# Substitutions in a minibinder against a DUF1499 protein

The binder covers a patch of strands, loops and helix on its target, a DUF1499 domain-containing protein from Planctomycetia. This surface mixes exposed hydrophobic side chains with charged groups and accessible loop backbone.

Target sequence: MNTLLASCPDKPNCVSSQATRAEQAMPPLHFSGDHPQALEAVVTLLSSMPRVKLVERQANSLHFTFTSLVLRFVDDVEFAIAPDTQLLHFRSASRLGYSDLGANRKRMTMLCEQLCQQGIFTLAPAPQTS

Starting binder, 71 residues: DLEEFLEEFEDAYDELVRDVYIMFQLIEAERAKENPDDEEIRRLARIIKRGMSKFFQKKAEEFLDVLLSNQ

Folding the sequences together gives this model.
Amino acid sequence: MNTLLASCPDKPNCVSSQATRAEQAMPPLHFSGDHPQALEAVVTLLSSMPRVKLVERQANSLHFTFTSLVLRFVDDVEFAIAPDTQLLHFRSASRLGYSDLGANRKRMTMLCEQLCQQGIFTLAPAPQTS
Amino acid sequence: DLEEFLEEFEDAYDELVRDVYIMFQLIEAERAKENPDDEEIRRLARIIKRGMSKFFQKKAEEFLDVLLSNQ
């Protein structure tokens, strides 16, 4: 599977586990157990968070929106599991603006840390850069 | 408690800063048009003003509640 999630546009307000540019790249998560268990763990964590909505669920992917408290800007946070792998891929991107002052990277870093605390997720090796 | 309030405040403030920065980018994009809409710029500026004012008013009220609550 060459692409699970949309690539990041040429803007710094997007991070992805499938991106290769340093400004956009983050390593995916490795998980133990089956795919539904991993996806359900993501749903459980994110559904407990304020202003987060699950807007689409498919067999191997999830799409959430995060809405900011004060000005109500929306960021899209997506997860997908590559077929025949134990890798949880993700993408976090703002809908508006060019620069997000690192907000999407900060969010995904926090989410990955919280998922790793659950015991079935660990950080995968960082993608190789050319 | 106070530490919890301060951590939540810092996170909320960082989000507000990002949001205000996006609003600034939108205002500058409108100003760069051949025929900028001054009413739209004023509308966006008022949204920033009201948002910041309500944020700090609410956080100040929450801070006082933390300071005055019992242990």

Every structure and binding effect described here is computed, and none has been measured.

At the start, the binder's first helix runs across target Phe73, between one target loop carrying Leu69, Val70 and Leu71 and another spanning Leu96 to Leu101. It forms salt bridges with target Arg51, Asp75 and Lys106, while the second helix touches target Val70. All substitutions are in the binder.

## Arg18Tyr and Met23Ile

What happens when an arginine becomes aromatic and a methionine becomes branched? The pair is predicted to be very harmful. In the starting design, Arg18 forms a salt bridge with target Asp75, and Met23 rests on target Phe73. The mutant cannot be placed reliably on the target. Losing the charge pair is a plausible cause, though either substitution could contribute.

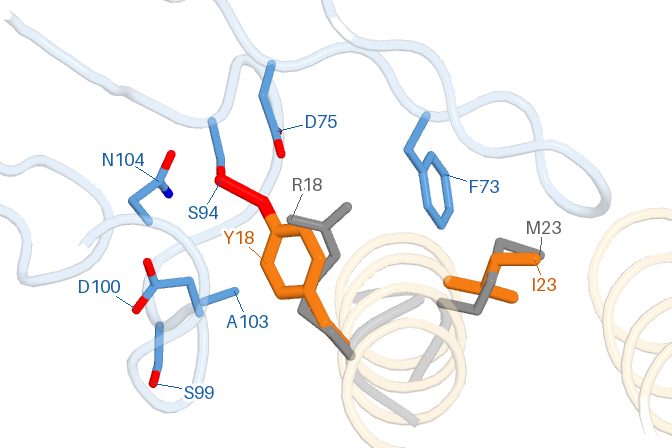
Arg18Tyr and Met23Ile near target Phe73, Asp75 and Asp100, with old side chains gray, new ones orange and target residues blue. Only one of the repeated predictions is pictured each time, with dashes for its possible hydrogen bonds; some don't hold up in repeat predictions, and the text doesn't count them.

## Gln25Glu and Gly51Ala

What do an added negative charge and a methyl group bring? The modelled interface improves, and both substitutions are carried forward. Glu25 keeps the glutamine's hydrogen bonds to the backbone of target Tyr98 and Ser99 and adds packing against Tyr98. Binder Ala51 meets target Leu71, which glycine only grazed. Backbone NH groups generally suit a carboxylate, and alanine suits a helix, so either may help. Elsewhere, Arg18 gains a hydrogen bond to target Ser94 and Ile22 reaches target Gly97, while Leu16 leaves target Val70.

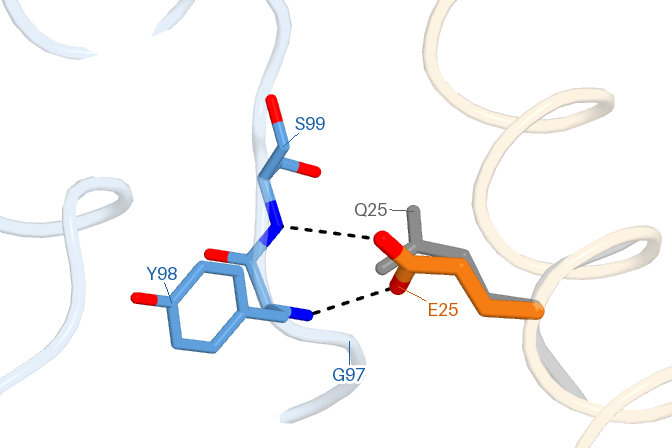
Gln25Glu beside target Gly97, Tyr98 and Ser99.

## Arg18Tyr and Ala51Gln

How does tyrosine at 18 fare alongside glutamine at 51? This mutant scores far below the best design so far and has no dependable binding arrangement. Tyrosine cannot reproduce the salt bridge to target Asp75, and glutamine may be too large where alanine met target Leu71. Both Arg18Tyr mutants point toward a need for arginine, although neither isolates it.

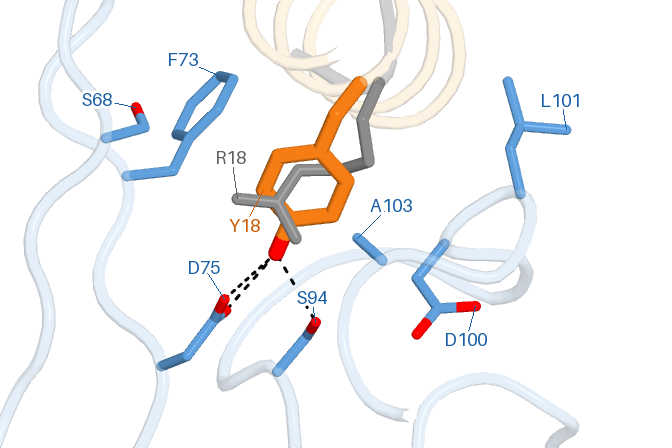
Arg18Tyr among target Phe73, Asp75, Ser94 and Asp100.

## Tyr21Glu and Glu25Lys

What if position 21 turns negative and position 25 positive? The substitutions are predicted to destabilize the complex severely, leaving its geometry uncertain. Tyr21 had lain against target Ser99 and Leu101, and glutamate offers no ring for that packing. Lysine, in turn, cannot accept hydrogen bonds from the target backbone as Glu25 can.

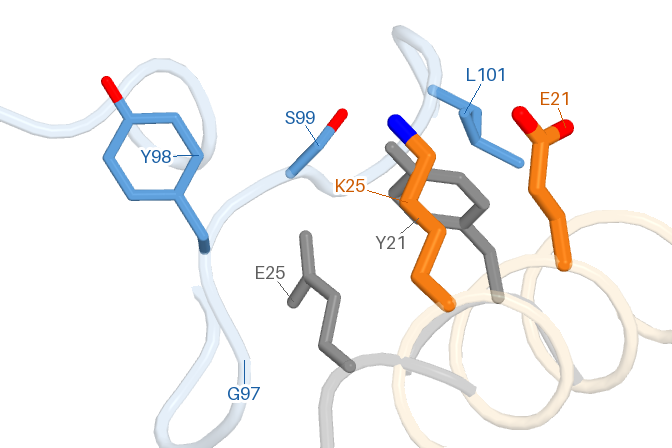
Tyr21Glu and Glu25Lys with target Tyr98, Ser99 and Leu101.

## Glu15Asp and Ile22Glu

Can position 15 take a shorter acid while position 22 takes a charge? The combination is computed to be highly unfavorable, and no trustworthy placement emerges. Glu15 had paired with target Arg51, and Ile22 had nestled against target Phe73, Leu96 and Gly97. Burying a carboxylate in that nonpolar spot is probably costly, and aspartate may fall short of the arginine.

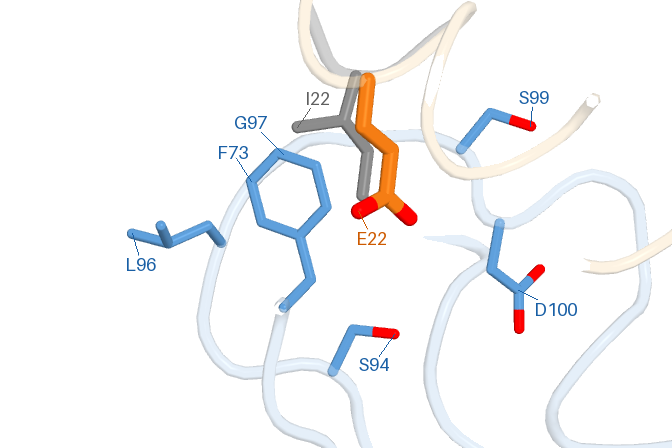
Ile22Glu facing target Phe73, Leu96 and Gly97.

## Glu15Asp and Ile22Phe

And if the same aspartate comes with an aromatic ring at 22? The modelled interface deteriorates sharply. Asp15 still touches target Ser68 and bonds to the backbone of target Leu69, but the salt bridge to target Arg51 is gone. Phe22 keeps the isoleucine's partners, while Arg18 loses its bond to target Ser94. Shorter reach at 15, extra bulk at 22, or both may be responsible.

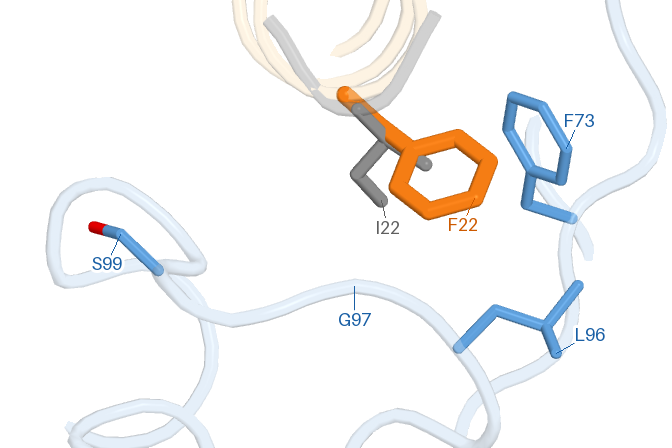
Ile22Phe with target Phe73, Leu96 and Gly97.

## Glu15Gln and Val20Met

What follows from a neutral amide at 15 and a longer side chain at 20? Together they are predicted to be strongly harmful. Gln15 trades the salt bridge with target Arg51 for a hydrogen bond, suggesting that charge matters as well as length. Val20 had skimmed target Leu71, and Met20 finds no lasting partner. Despite some new contacts elsewhere, binder Asp11 loses its salt bridge to target Lys106, and Met23 leaves target Phe73.

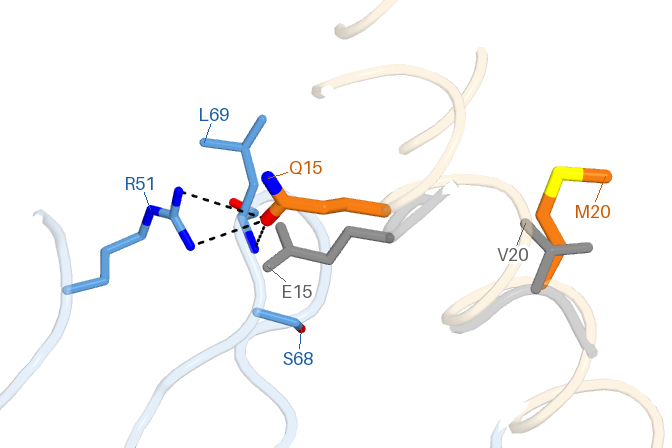
Glu15Gln and Val20Met, shown with target Arg51, Ser68 and Leu69.

## Glu15Lys and Glu25Pro

How does the binder respond when two glutamates become lysine and proline? The result is computed to be very unfavorable, with no convincing bound structure. Lysine would bring a positive charge toward target Arg51, the former partner of Glu15. Proline cannot supply the side-chain bonds to target Tyr98 and Ser99, and it may also distort the helix.

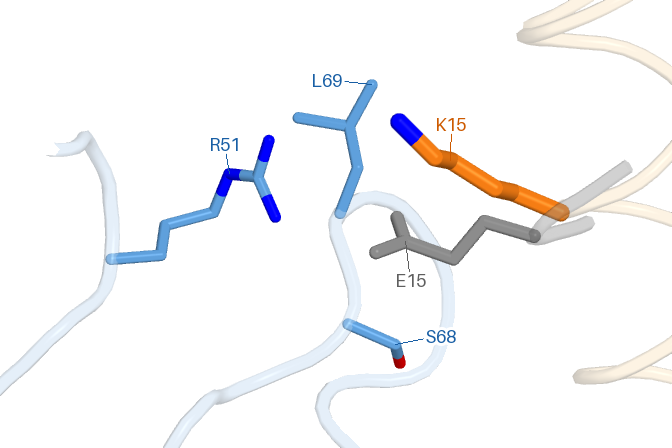
Glu15Lys near target Arg51, Ser68 and Leu69.

## Ile22Asn and Glu25Tyr

What comes of making position 22 polar and position 25 aromatic? The mutant scores far below the best design so far. Asn22 takes over hydrogen bonding to the backbone of target Tyr98 and Ser99 but loses target Leu96. Tyr25 gives up those bonds and simply leans on target Gly97 and Tyr98. Relocating the bonds apparently does not replace the original combination of packing and polar contacts.

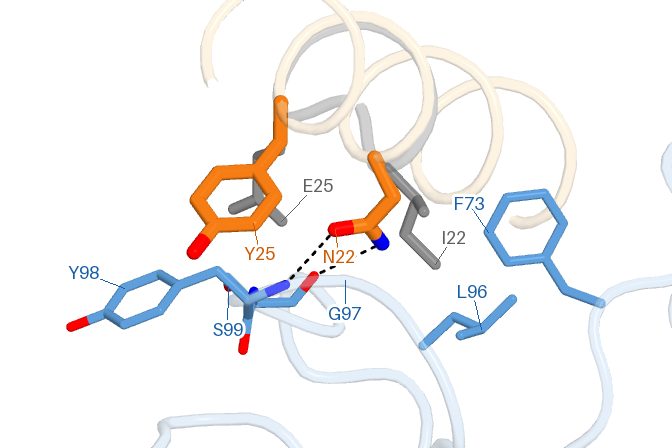
Ile22Asn and Glu25Tyr with target Phe73 and Leu96 through Ser99.

## Lys54Tyr and Phe55Met

Does it matter where the second helix carries an aromatic ring? This pair is predicted to be harmless but brings no clear gain, so it is not kept. Tyr54 sits against target Val70, which lysine only brushed, and Met55 preserves the phenylalanine's contact with that valine. This edge seems to tolerate different shapes.

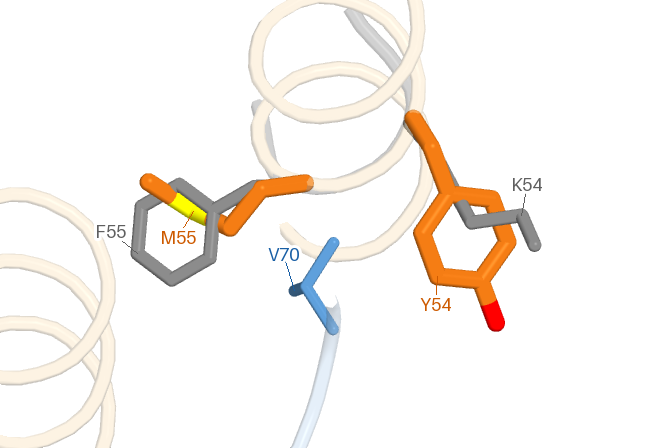
Lys54Tyr and Phe55Met around target Val70.

## Ala12Asp and Tyr21His

What is the effect of an acid at 12 and a smaller ring at 21? The substitutions are predicted to stabilize the complex, and both join the best design so far. Asp12 reaches target Leu69, whereas alanine had no consistent contact. His21 retains the tyrosine's packing against target Ser99 and Leu101. The added contact may explain the gain, but histidine could also fit better.

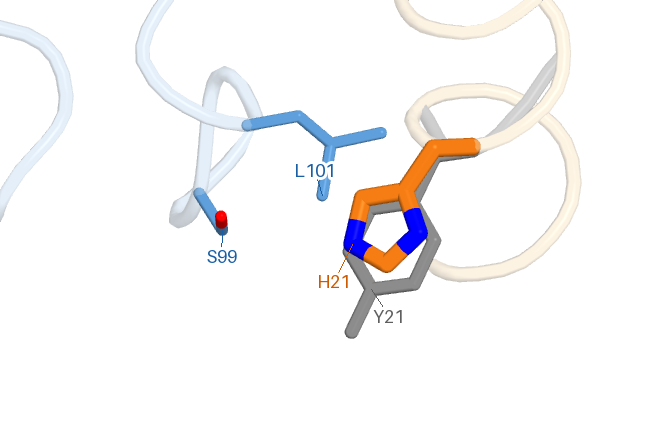
Tyr21His beside target Ser99 and Leu101.

## Glu15Thr and His21Ser

Can small hydroxyl side chains serve at 15 and 21? The modelled interface deteriorates greatly. Thr15 loses the salt bridge to target Arg51, the packing against target Ser68 and the bond to target Leu69. Ser21 hardly reaches target Ser99 and Leu101, which histidine covered. Both replacements appear too short for these contacts.

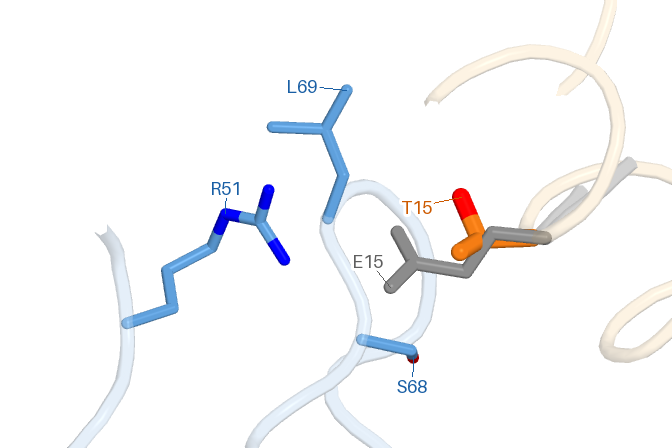
Glu15Thr with target Arg51, Ser68 and Leu69.

## Ile22Val and Lys54Glu

What about trimming one carbon at 22 and reversing the charge at 54? The mutant scores about level with the best design so far, which stays in place. Like isoleucine, Val22 contacts target Phe73, Leu96 and Gly97, so a smaller branched hydrophobe seems sufficient. Neither lysine nor glutamate at 54 holds a steady target contact here.

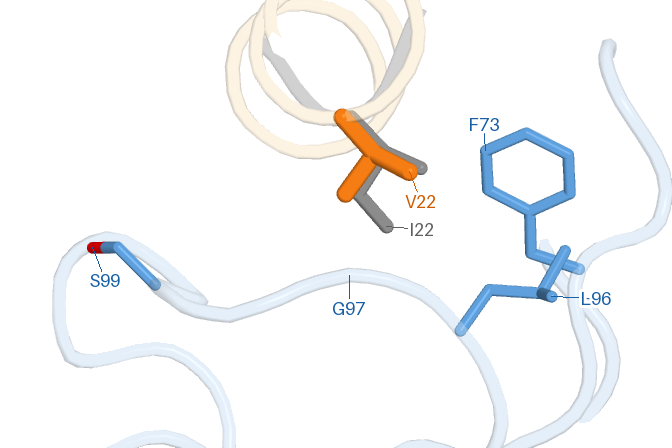
Ile22Val facing target Phe73, Leu96 and Gly97.

## Ile22Gln and Ile47Trp

How do glutamine and tryptophan perform in place of two isoleucines? They are predicted to destabilize the complex markedly. Gln22 still touches target Phe73 but exchanges packing against target Leu96 and Gly97 for a bond to the Leu96 backbone. Trp47 settles on target Leu71, which Ile47 scarcely reached, while binder Ala51 loses that contact. Polarity at 22 and crowding by tryptophan are both plausible costs.

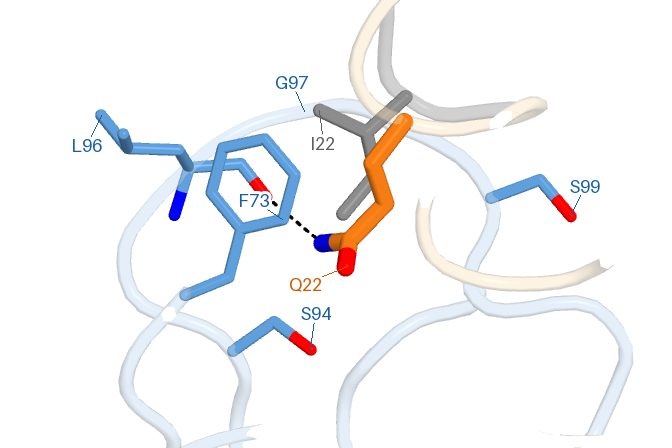
Ile22Gln among target Phe73, Leu96 and Gly97.

## His21Tyr and Glu25Gln

What happens if positions 21 and 25 return to their starting residues? The reversal is computed to be unfavorable. Tyr21 has the same partners as histidine. Gln25 keeps the backbone bonds but shifts its packing from target Tyr98 to Ser99, and Ile22 loses target Gly97. Since Asp12 and Ala51 remain in the binder, His21, Glu25 or both appear to make a contribution of their own.

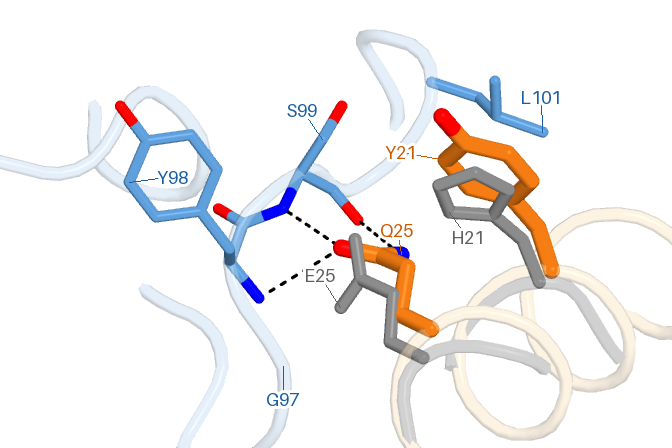
His21Tyr and Glu25Gln with target Gly97, Tyr98, Ser99 and Leu101.

## Asp19Val and Glu25Leu

Can hydrophobic side chains stand in for two interface acids? The exchange is predicted to be very harmful, and the binder finds no well-defined position. Asp19 had hydrogen-bonded to target Ser68 while touching target Leu71 and Phe73, and Glu25 had bonded to the target's loop backbone. Neither new side chain can hydrogen-bond, which probably leaves those polar groups unsatisfied.

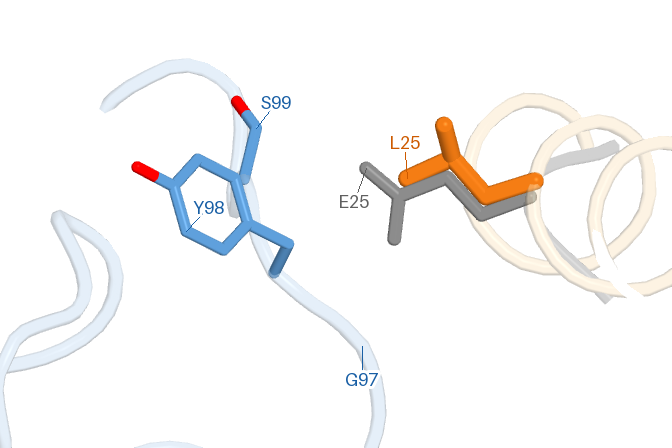
Glu25Leu, overlaid on the earlier design's pose, with target Gly97, Tyr98 and Ser99.

## Lys58Ile and Glu62Arg

What do a hydrophobe at 58 and a reversed charge at 62 do for the second helix? They are predicted to be helpful, and both are kept. Ile58 packs against target Leu69, whereas lysine had no stable partner. Position 62 makes no steady target contact before or after. Binder Phe55 also gains target Leu69, Lys54 meets target Val70, and Asp12 forms a salt bridge with target Arg51. Fuller coverage of the hydrophobic loop is a likely explanation, though Arg62 could contribute indirectly.

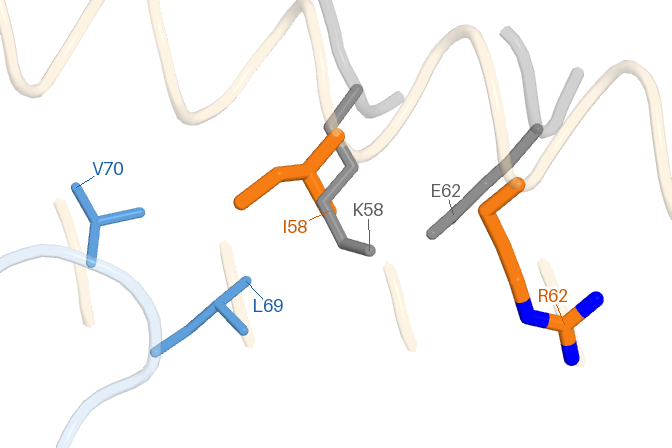
Lys58Ile and Glu62Arg, shown with target Leu69 and Val70.

## The final design and what this target wants

The best design overall carries Ala12Asp, Tyr21His, Gln25Glu, Gly51Ala, Lys58Ile and Glu62Arg. It scores far above the start, and its interface is predicted with confidence.

Final sequence: DLEEFLEEFEDDYDELVRDVHIMFELIEAERAKENPDDEEIRRLARIIKRAMSKFFQIKAERFLDVLLSNQ

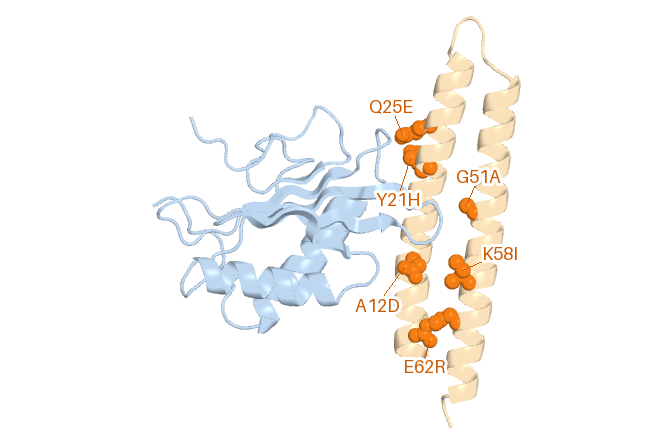
The final complex, with the target pale blue, the binder pale orange and side chains that differ from the start as orange spheres.

Because the substitutions come in pairs, preferences at single positions are inferences. On the first helix, the predictions favor matched charges: Glu15 and Asp12 facing target Arg51, Arg18 facing target Asp75, and Asp11 and Asp14 facing target Lys106. They also favor hydrogen-bond acceptors, with Asp19 for target Ser68 and Glu25 for the backbone of target Tyr98 and Ser99.

For packing, the predictions favor a ring such as histidine at 21 over target Leu101, and isoleucine or valine at 22 against target Phe73 and Leu96, with Met23 alongside. On the second helix, a small Ala51 and hydrophobic residues at 55 and 58 cover target Leu69 through Leu71, while position 54 is tolerant.

The predictions argue against shortening, neutralizing or reversing Glu15, replacing Arg18 with tyrosine, removing the ring at 21, placing polar or bulky residues at 22, and giving up the side-chain hydrogen bonds at 19 and 25.